The target was the Peptidase S24/S26A/S26B/S26C domain-containing protein from Bacteroidales.

Target sequence: MNTIQLPNDILLSKVEAFLNEGKEVVIRARGNSMLPYIRDGKDSVVLKKCDEVSVGDIVLVSLPGRYVMHRIISSDGDSLVMMGDGNIRGTESFWRKDVIGKVIWIVREDGRHIKPGKGRLWRKLLPVRRYLLGIYRRINR

Starting minibinder: GERERERERFRERTRRNEREFDRLFAEARRRVEQGEEGKIMLEGDDEDGNPLMEAEIIFIPRR

All structures and binding effects described here were computed, and none was measured.

## Round 1

Mutation p.Phe59Ser changed a residue in the binder's second strand that rested against target Phe18. The variant was predicted to bind more weakly and was dropped. It could not be placed reliably, but serine probably left the target's aromatic ring poorly covered.

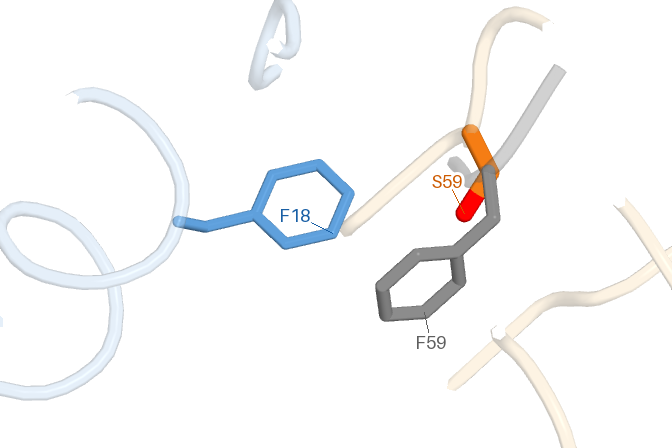
Mutation p.Phe59Ser beside target Phe18, with the old side chain gray, the new one orange and target residues blue. Dashes in these pictures mark polar contacts in a single prediction; the text goes by what most predictions agree on, which may be fewer bonds.

## Round 2

In p.Thr14Leu + p.Ala55Leu, the binder's helical threonine had touched target Pro7, and its second-strand alanine target Leu11. Predicted binding weakened, so the starting design remained the parent. No dependable pose emerged; either leucine may have been too bulky.

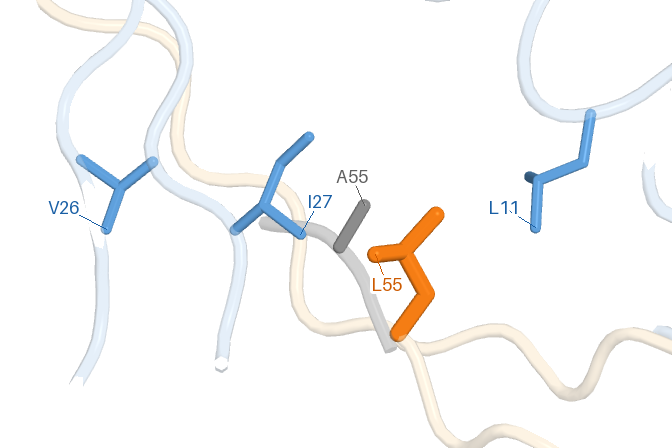
Mutation p.Ala55Leu with target Leu11, Val26 and Ile27.

## Round 3

Mutation p.Asp45Ile replaced a first-strand residue that made backbone hydrogen bonds with target Leu6 and Asn8. This variant was predicted to bind more tightly and became the parent.

Isoleucine kept both bonds and packed against target Gln5 and Leu6. Binder Glu54 gained a salt bridge to target Arg28, while binder Ala55 left target Leu11. An uncharged, beta-branched side chain probably suited the paired strand better than aspartate, a poor strand former.

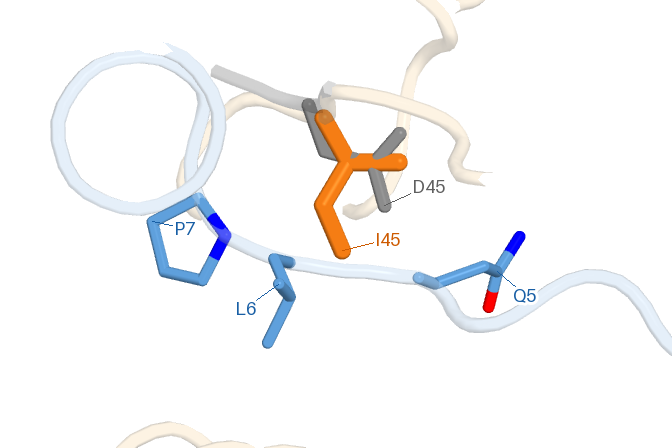
Mutation p.Asp45Ile with target Gln5, Leu6 and Pro7.

## Round 4

The pair p.Leu42Val + p.Glu43Ala altered the first strand. Leucine had contacted target Ile4 and Leu11; glutamate had hydrogen-bonded to target Gln5 and paired with the backbone of target Ile4 and Leu6. Predicted binding was about the same, and the parent stayed.

Valine added contact with target Leu6, while alanine kept the backbone pairing but lost the Gln5 bond. Gains and losses may have balanced.

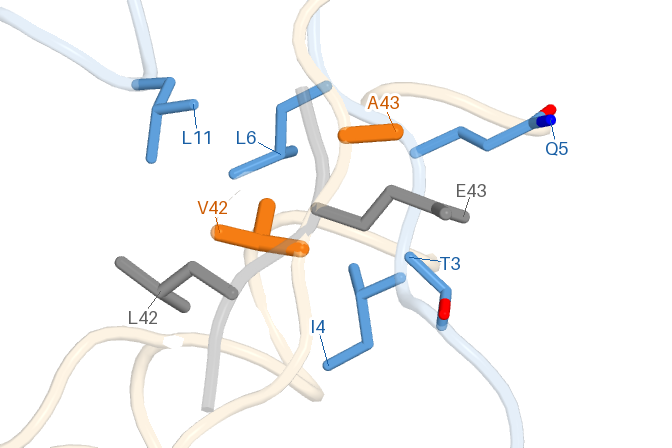
Mutations p.Leu42Val + p.Glu43Ala with target Ile4, Gln5, Leu6 and Leu11.

## Round 5

With p.Thr14Trp + p.Glu43Tyr, aromatics replaced the helix residue touching target Pro7 and the strand residue bonded to target Ile4, Gln5 and Leu6. The variant was predicted to bind far more weakly and was discarded. Its placement was uncertain. Crowding was a plausible cause, though neither mutation could be singled out.

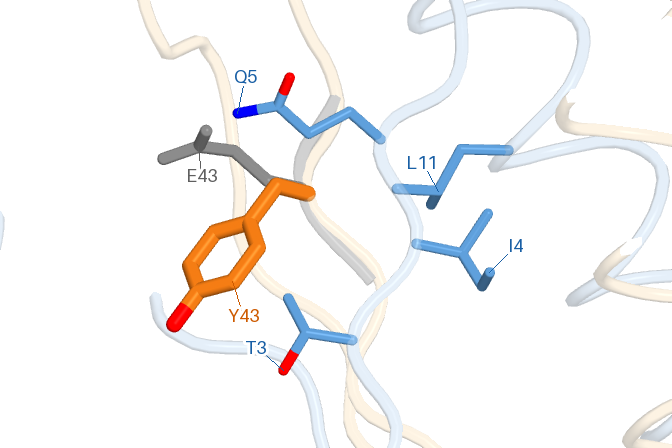
Mutation p.Glu43Tyr with target Thr3, Ile4 and Gln5.

## Round 6

Mutation p.Glu56Lys reversed the charge of a second-strand residue paired with the backbone of target Val26. Tighter binding was predicted, and the lysine was carried forward.

Lysine made the same backbone bond, so its own contacts did not explain the gain. Nearby, binder Leu52 gained a backbone bond to target Arg30, and binder Met53 and Ala55 reached target Ala29 and Leu11, respectively. The strand may have seated more closely.

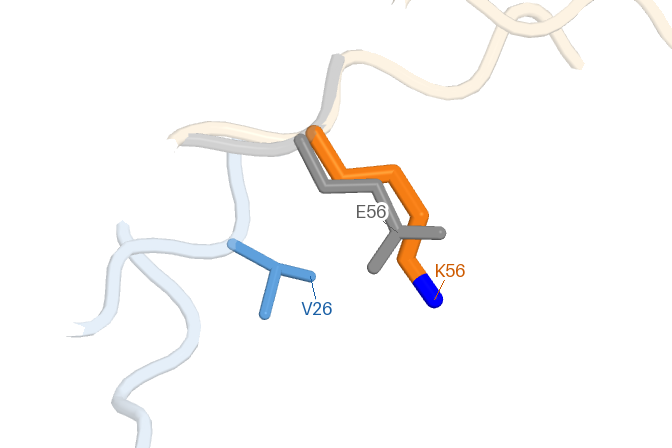
Mutation p.Glu56Lys with target Val26.

## Round 7

Two binder methionines changed in p.Met41Pro + p.Met53Leu. First-strand Met41 had touched target Met1 and Thr3 and paired with target Ile4; second-strand Met53 had lain against target Asn8, Leu11, Leu12, Ile27 and Ala29. The pair was predicted to bind more weakly and was not kept.

Proline preserved its position's contacts, whereas leucine reached only target Leu12 and Ile27. The backbone bond to target Arg30 also disappeared. Thinner packing might have contributed, but this round could not separate the mutations.

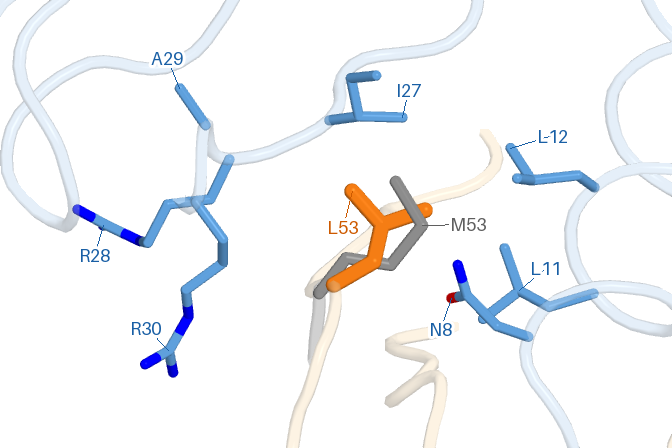
Mutation p.Met53Leu with target Asn8, Leu11, Leu12, Ile27 and Ala29.

## Round 8

Mutation p.Gly44Leu added a side chain where the first strand had only grazed target Leu6, Asn8 and Leu11. Predicted binding fell sharply, leaving the parent in place. No reliable complex was obtained. Glycine probably allowed a close approach that leucine obstructed.

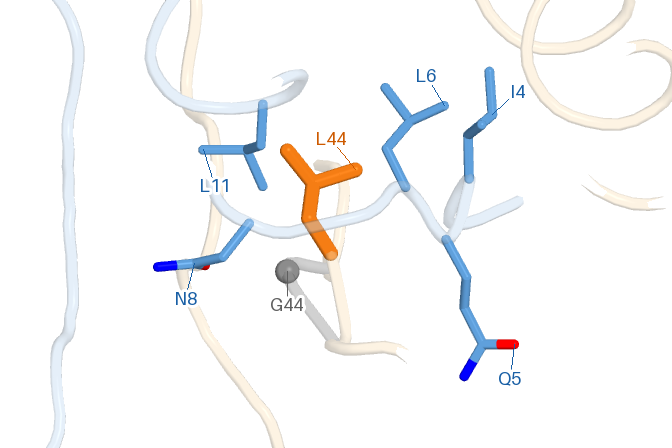
Mutation p.Gly44Leu, laid onto the parent's pose, with target Leu6, Asn8 and Leu11.

## Round 9

In p.Phe25Val + p.Ile58Leu, the helical phenylalanine had contacted target Phe18, and the second-strand isoleucine had brushed target Glu24 and Val26. Predicted to bind more tightly, the double mutant became the parent.

Valine still touched target Phe18, and leucine formed a backbone bond with target Glu24. The longer strand pairing may have outweighed a new approach between the positive charges of binder Arg29 and target Lys23. Neither mutation could take sole credit here.

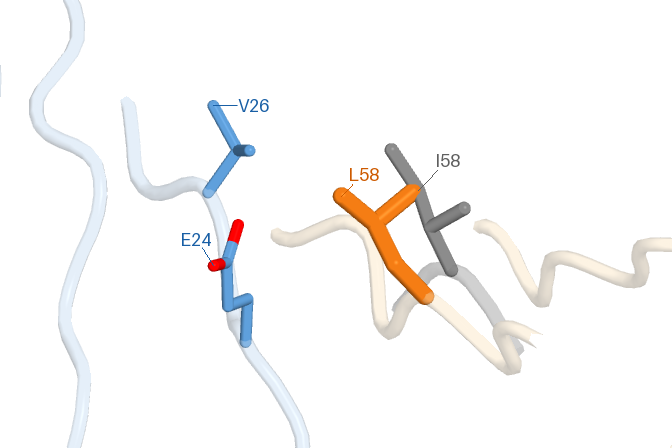
Mutation p.Ile58Leu with target Glu24 and Val26.

## Round 10

Mutation p.Leu24Arg put a charge at a helix position touching target Ile4. The prediction hardly moved, and leucine was retained. Arginine still contacted Ile4 and also lay against target Asn2, hydrogen-bonding to its backbone. Such a bond at the interface's edge may have offered little over bonds to water.

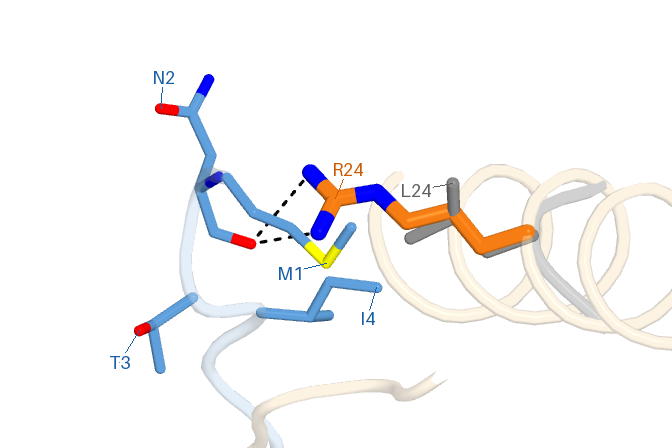
Mutation p.Leu24Arg with target Asn2 and Ile4.

## Round 11

The pair p.Val25Ile + p.Glu43Ala changed the helix contact with target Phe18 and the strand residue bonded to target Ile4, Gln5 and Leu6. Binding was predicted to be weaker, and neither mutation was kept.

Isoleucine maintained the Phe18 contact, and alanine retained only the backbone bonds. The second strand lost contacts with target Leu11, Ala29 and Arg30. Because round 4 had tolerated the same alanine with another partner, the missing Gln5 bond seemed an incomplete explanation.

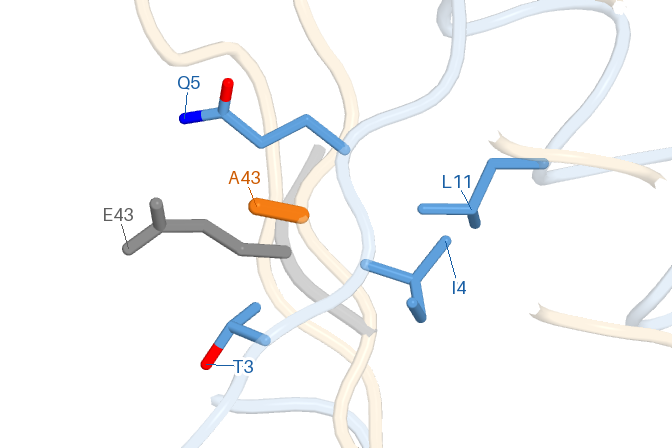
Mutation p.Glu43Ala with target Thr3, Ile4 and Gln5.

## Round 12

Mutation p.Ile45Val shortened the first-strand residue that touched target Gln5 and paired with target Leu6 and Asn8. The variant was predicted to bind about as tightly, and the parent stood. Valine kept the backbone bonds without the Gln5 contact, suggesting that strand preference mattered more than that packing.

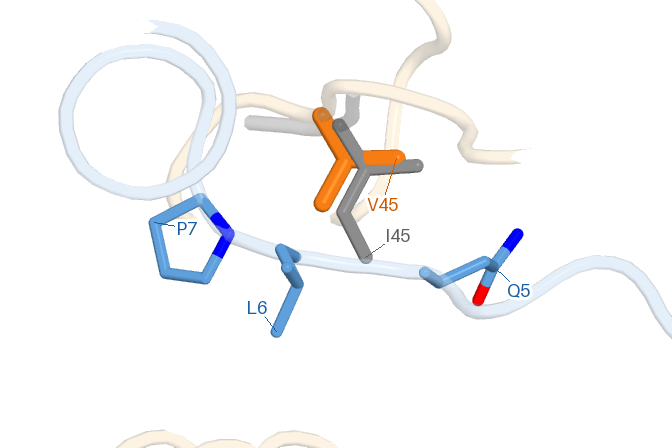
Mutation p.Ile45Val with target Gln5, Leu6 and Pro7.

## Round 13

On the helix, p.Phe21Val removed a ring lying against target Lys14 and Phe18. Predicted binding was essentially unchanged, and phenylalanine stayed. Valine contacted target Ile4 instead, perhaps trading one nonpolar contact for another.

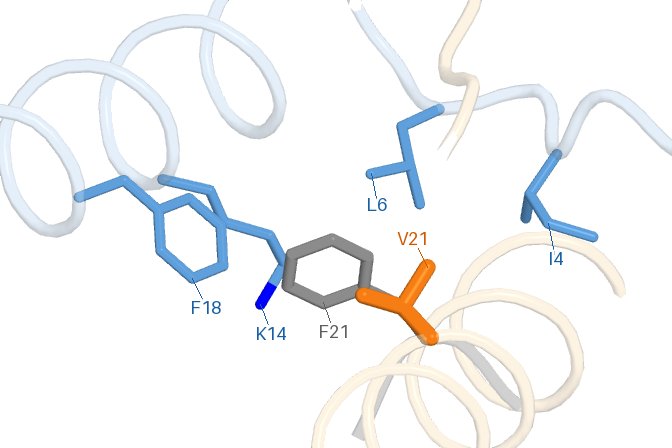
Mutation p.Phe21Val with target Ile4, Lys14 and Phe18.

## Round 14

Both mutations in p.Met41Val + p.Gly44Asp lay in the first strand. Methionine had touched target Thr3 and paired with target Ile4, while glycine had skimmed target Leu6, Asn8 and Leu11. This variant was predicted to bind more weakly and was set aside.

Valine added contact with target Met1. Aspartate touched target Pro7 and hydrogen-bonded to target Asn8, but binder Ile45 and Leu52 lost their backbone bonds to target Asn8 and Arg30. A side chain at binder position 44 may have disturbed the pairing, consistent with round 8, although its effect was not isolated here.

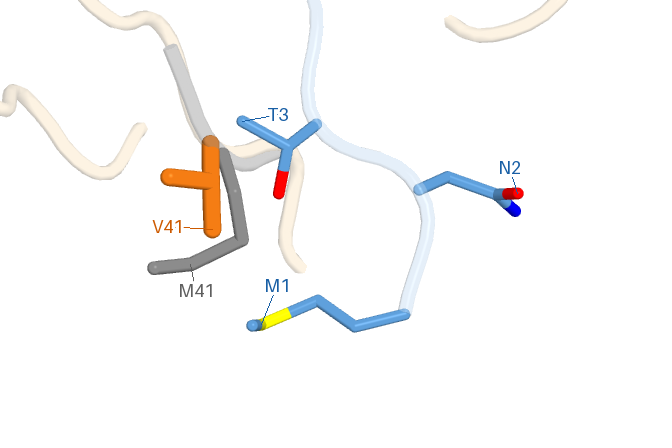
Mutation p.Met41Val with target Met1, Asn2 and Thr3.

## Round 15

On its own, p.Met41Pro replaced the first-strand methionine that contacted target Thr3 and paired with target Ile4. The resulting design was predicted to bind more tightly and became the parent.

Proline kept those contacts and added target Met1. The second strand gained packing against target Val26 and Arg28 but lost contacts with target Leu11, Ala29 and Arg30. Proline can still accept a backbone hydrogen bond, and its rigid ring may have held the strand ready to pair.

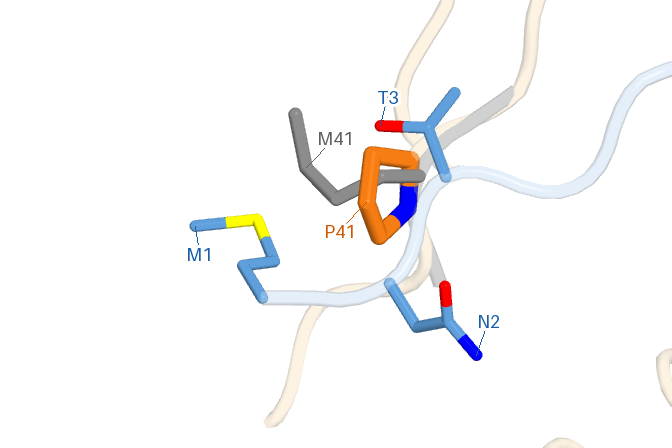
Mutation p.Met41Pro with target Met1, Asn2 and Thr3.

## Round 16

Mutation p.Leu58Ile reverted a second-strand residue that paired with target Glu24 and packed against both Glu24 and Val26. Weaker binding was predicted, so leucine remained.

Isoleucine kept the backbone bond and the Val26 contact but lost the packing against Glu24. The salt bridge between binder Glu54 and target Arg28 also disappeared. Leucine's shape apparently fitted better, suggesting that it had contributed in round 9.

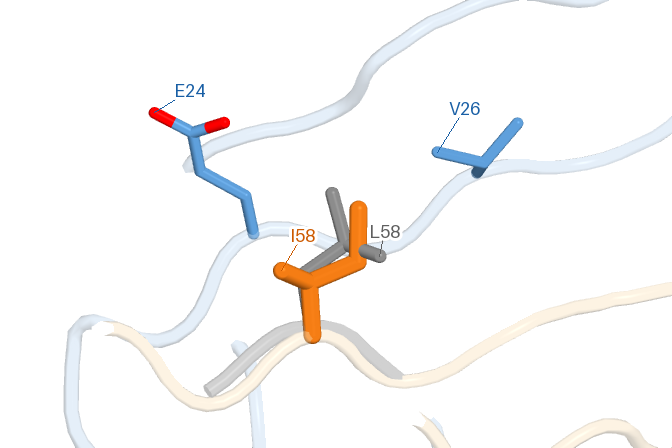
Mutation p.Leu58Ile with target Glu24 and Val26.

## Round 17

The single mutation p.Met53Leu changed the second-strand residue touching target Asn8, Leu11, Leu12 and Ile27. Predicted binding held roughly level, and the parent was kept. Leucine again reached only Leu12 and Ile27, so that reduced packing alone did not explain round 7; the different parent may have mattered.

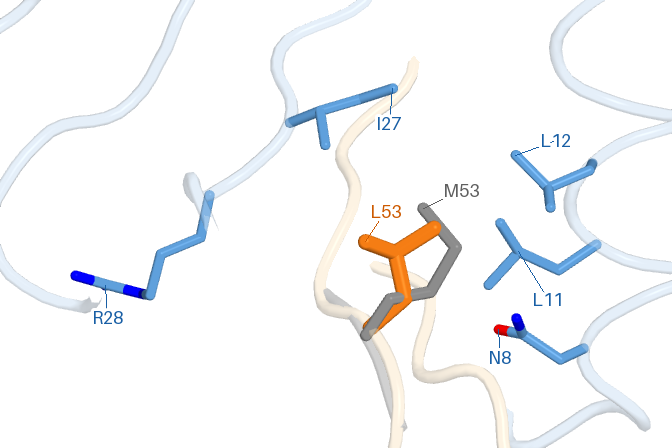
Mutation p.Met53Leu with target Asn8, Leu11, Leu12 and Ile27.

## Final design

The best design came from round 15 and carried p.Phe25Val + p.Met41Pro + p.Asp45Ile + p.Glu56Lys + p.Ile58Leu. It was predicted to bind far more tightly than the start, with a confidently modelled interface.

Final sequence: GERERERERFRERTRRNEREFDRLVAEARRRVEQGEEGKIPLEGIDEDGNPLMEAKILFIPRR

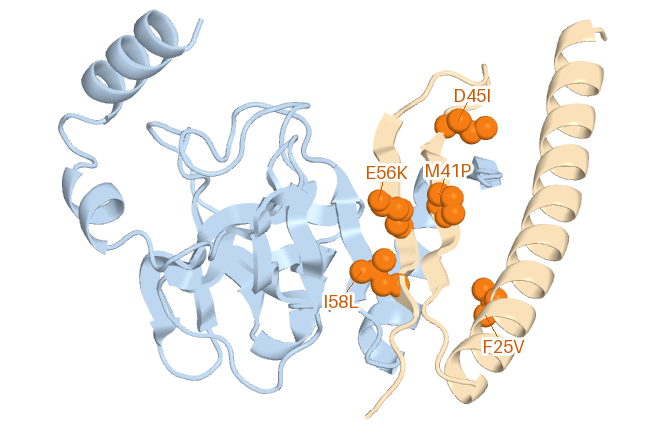
The final complex, with the target pale blue, the binder pale orange and side chains that differ from the start as orange spheres.

## What the predictions favored

The modelled interface rested on two paired strands. Binder positions 41, 43 and 45 bonded to the backbone of target Ile4, Leu6 and Asn8, and binder positions 54, 56 and 58 to that of target Arg28, Val26 and Glu24. Along these binder strands, the predictions favored proline at 41, glycine at 44, isoleucine or valine at 45, lysine over glutamate at 56, and leucine over isoleucine at 58.

Nonpolar side chains covered the target's helix. Binder Phe59 and Val25 met target Phe18, and either methionine or leucine at binder position 53 served against target Leu12 in the final background. Binder positions 21 and 24 each tolerated the one alternative tried.

The predictions argued against adding a side chain at binder position 44 or replacing binder Phe59 with a small polar residue. Extra bulk at binder positions 14, 43 and 55 also fared poorly, though it was tested only in pairs.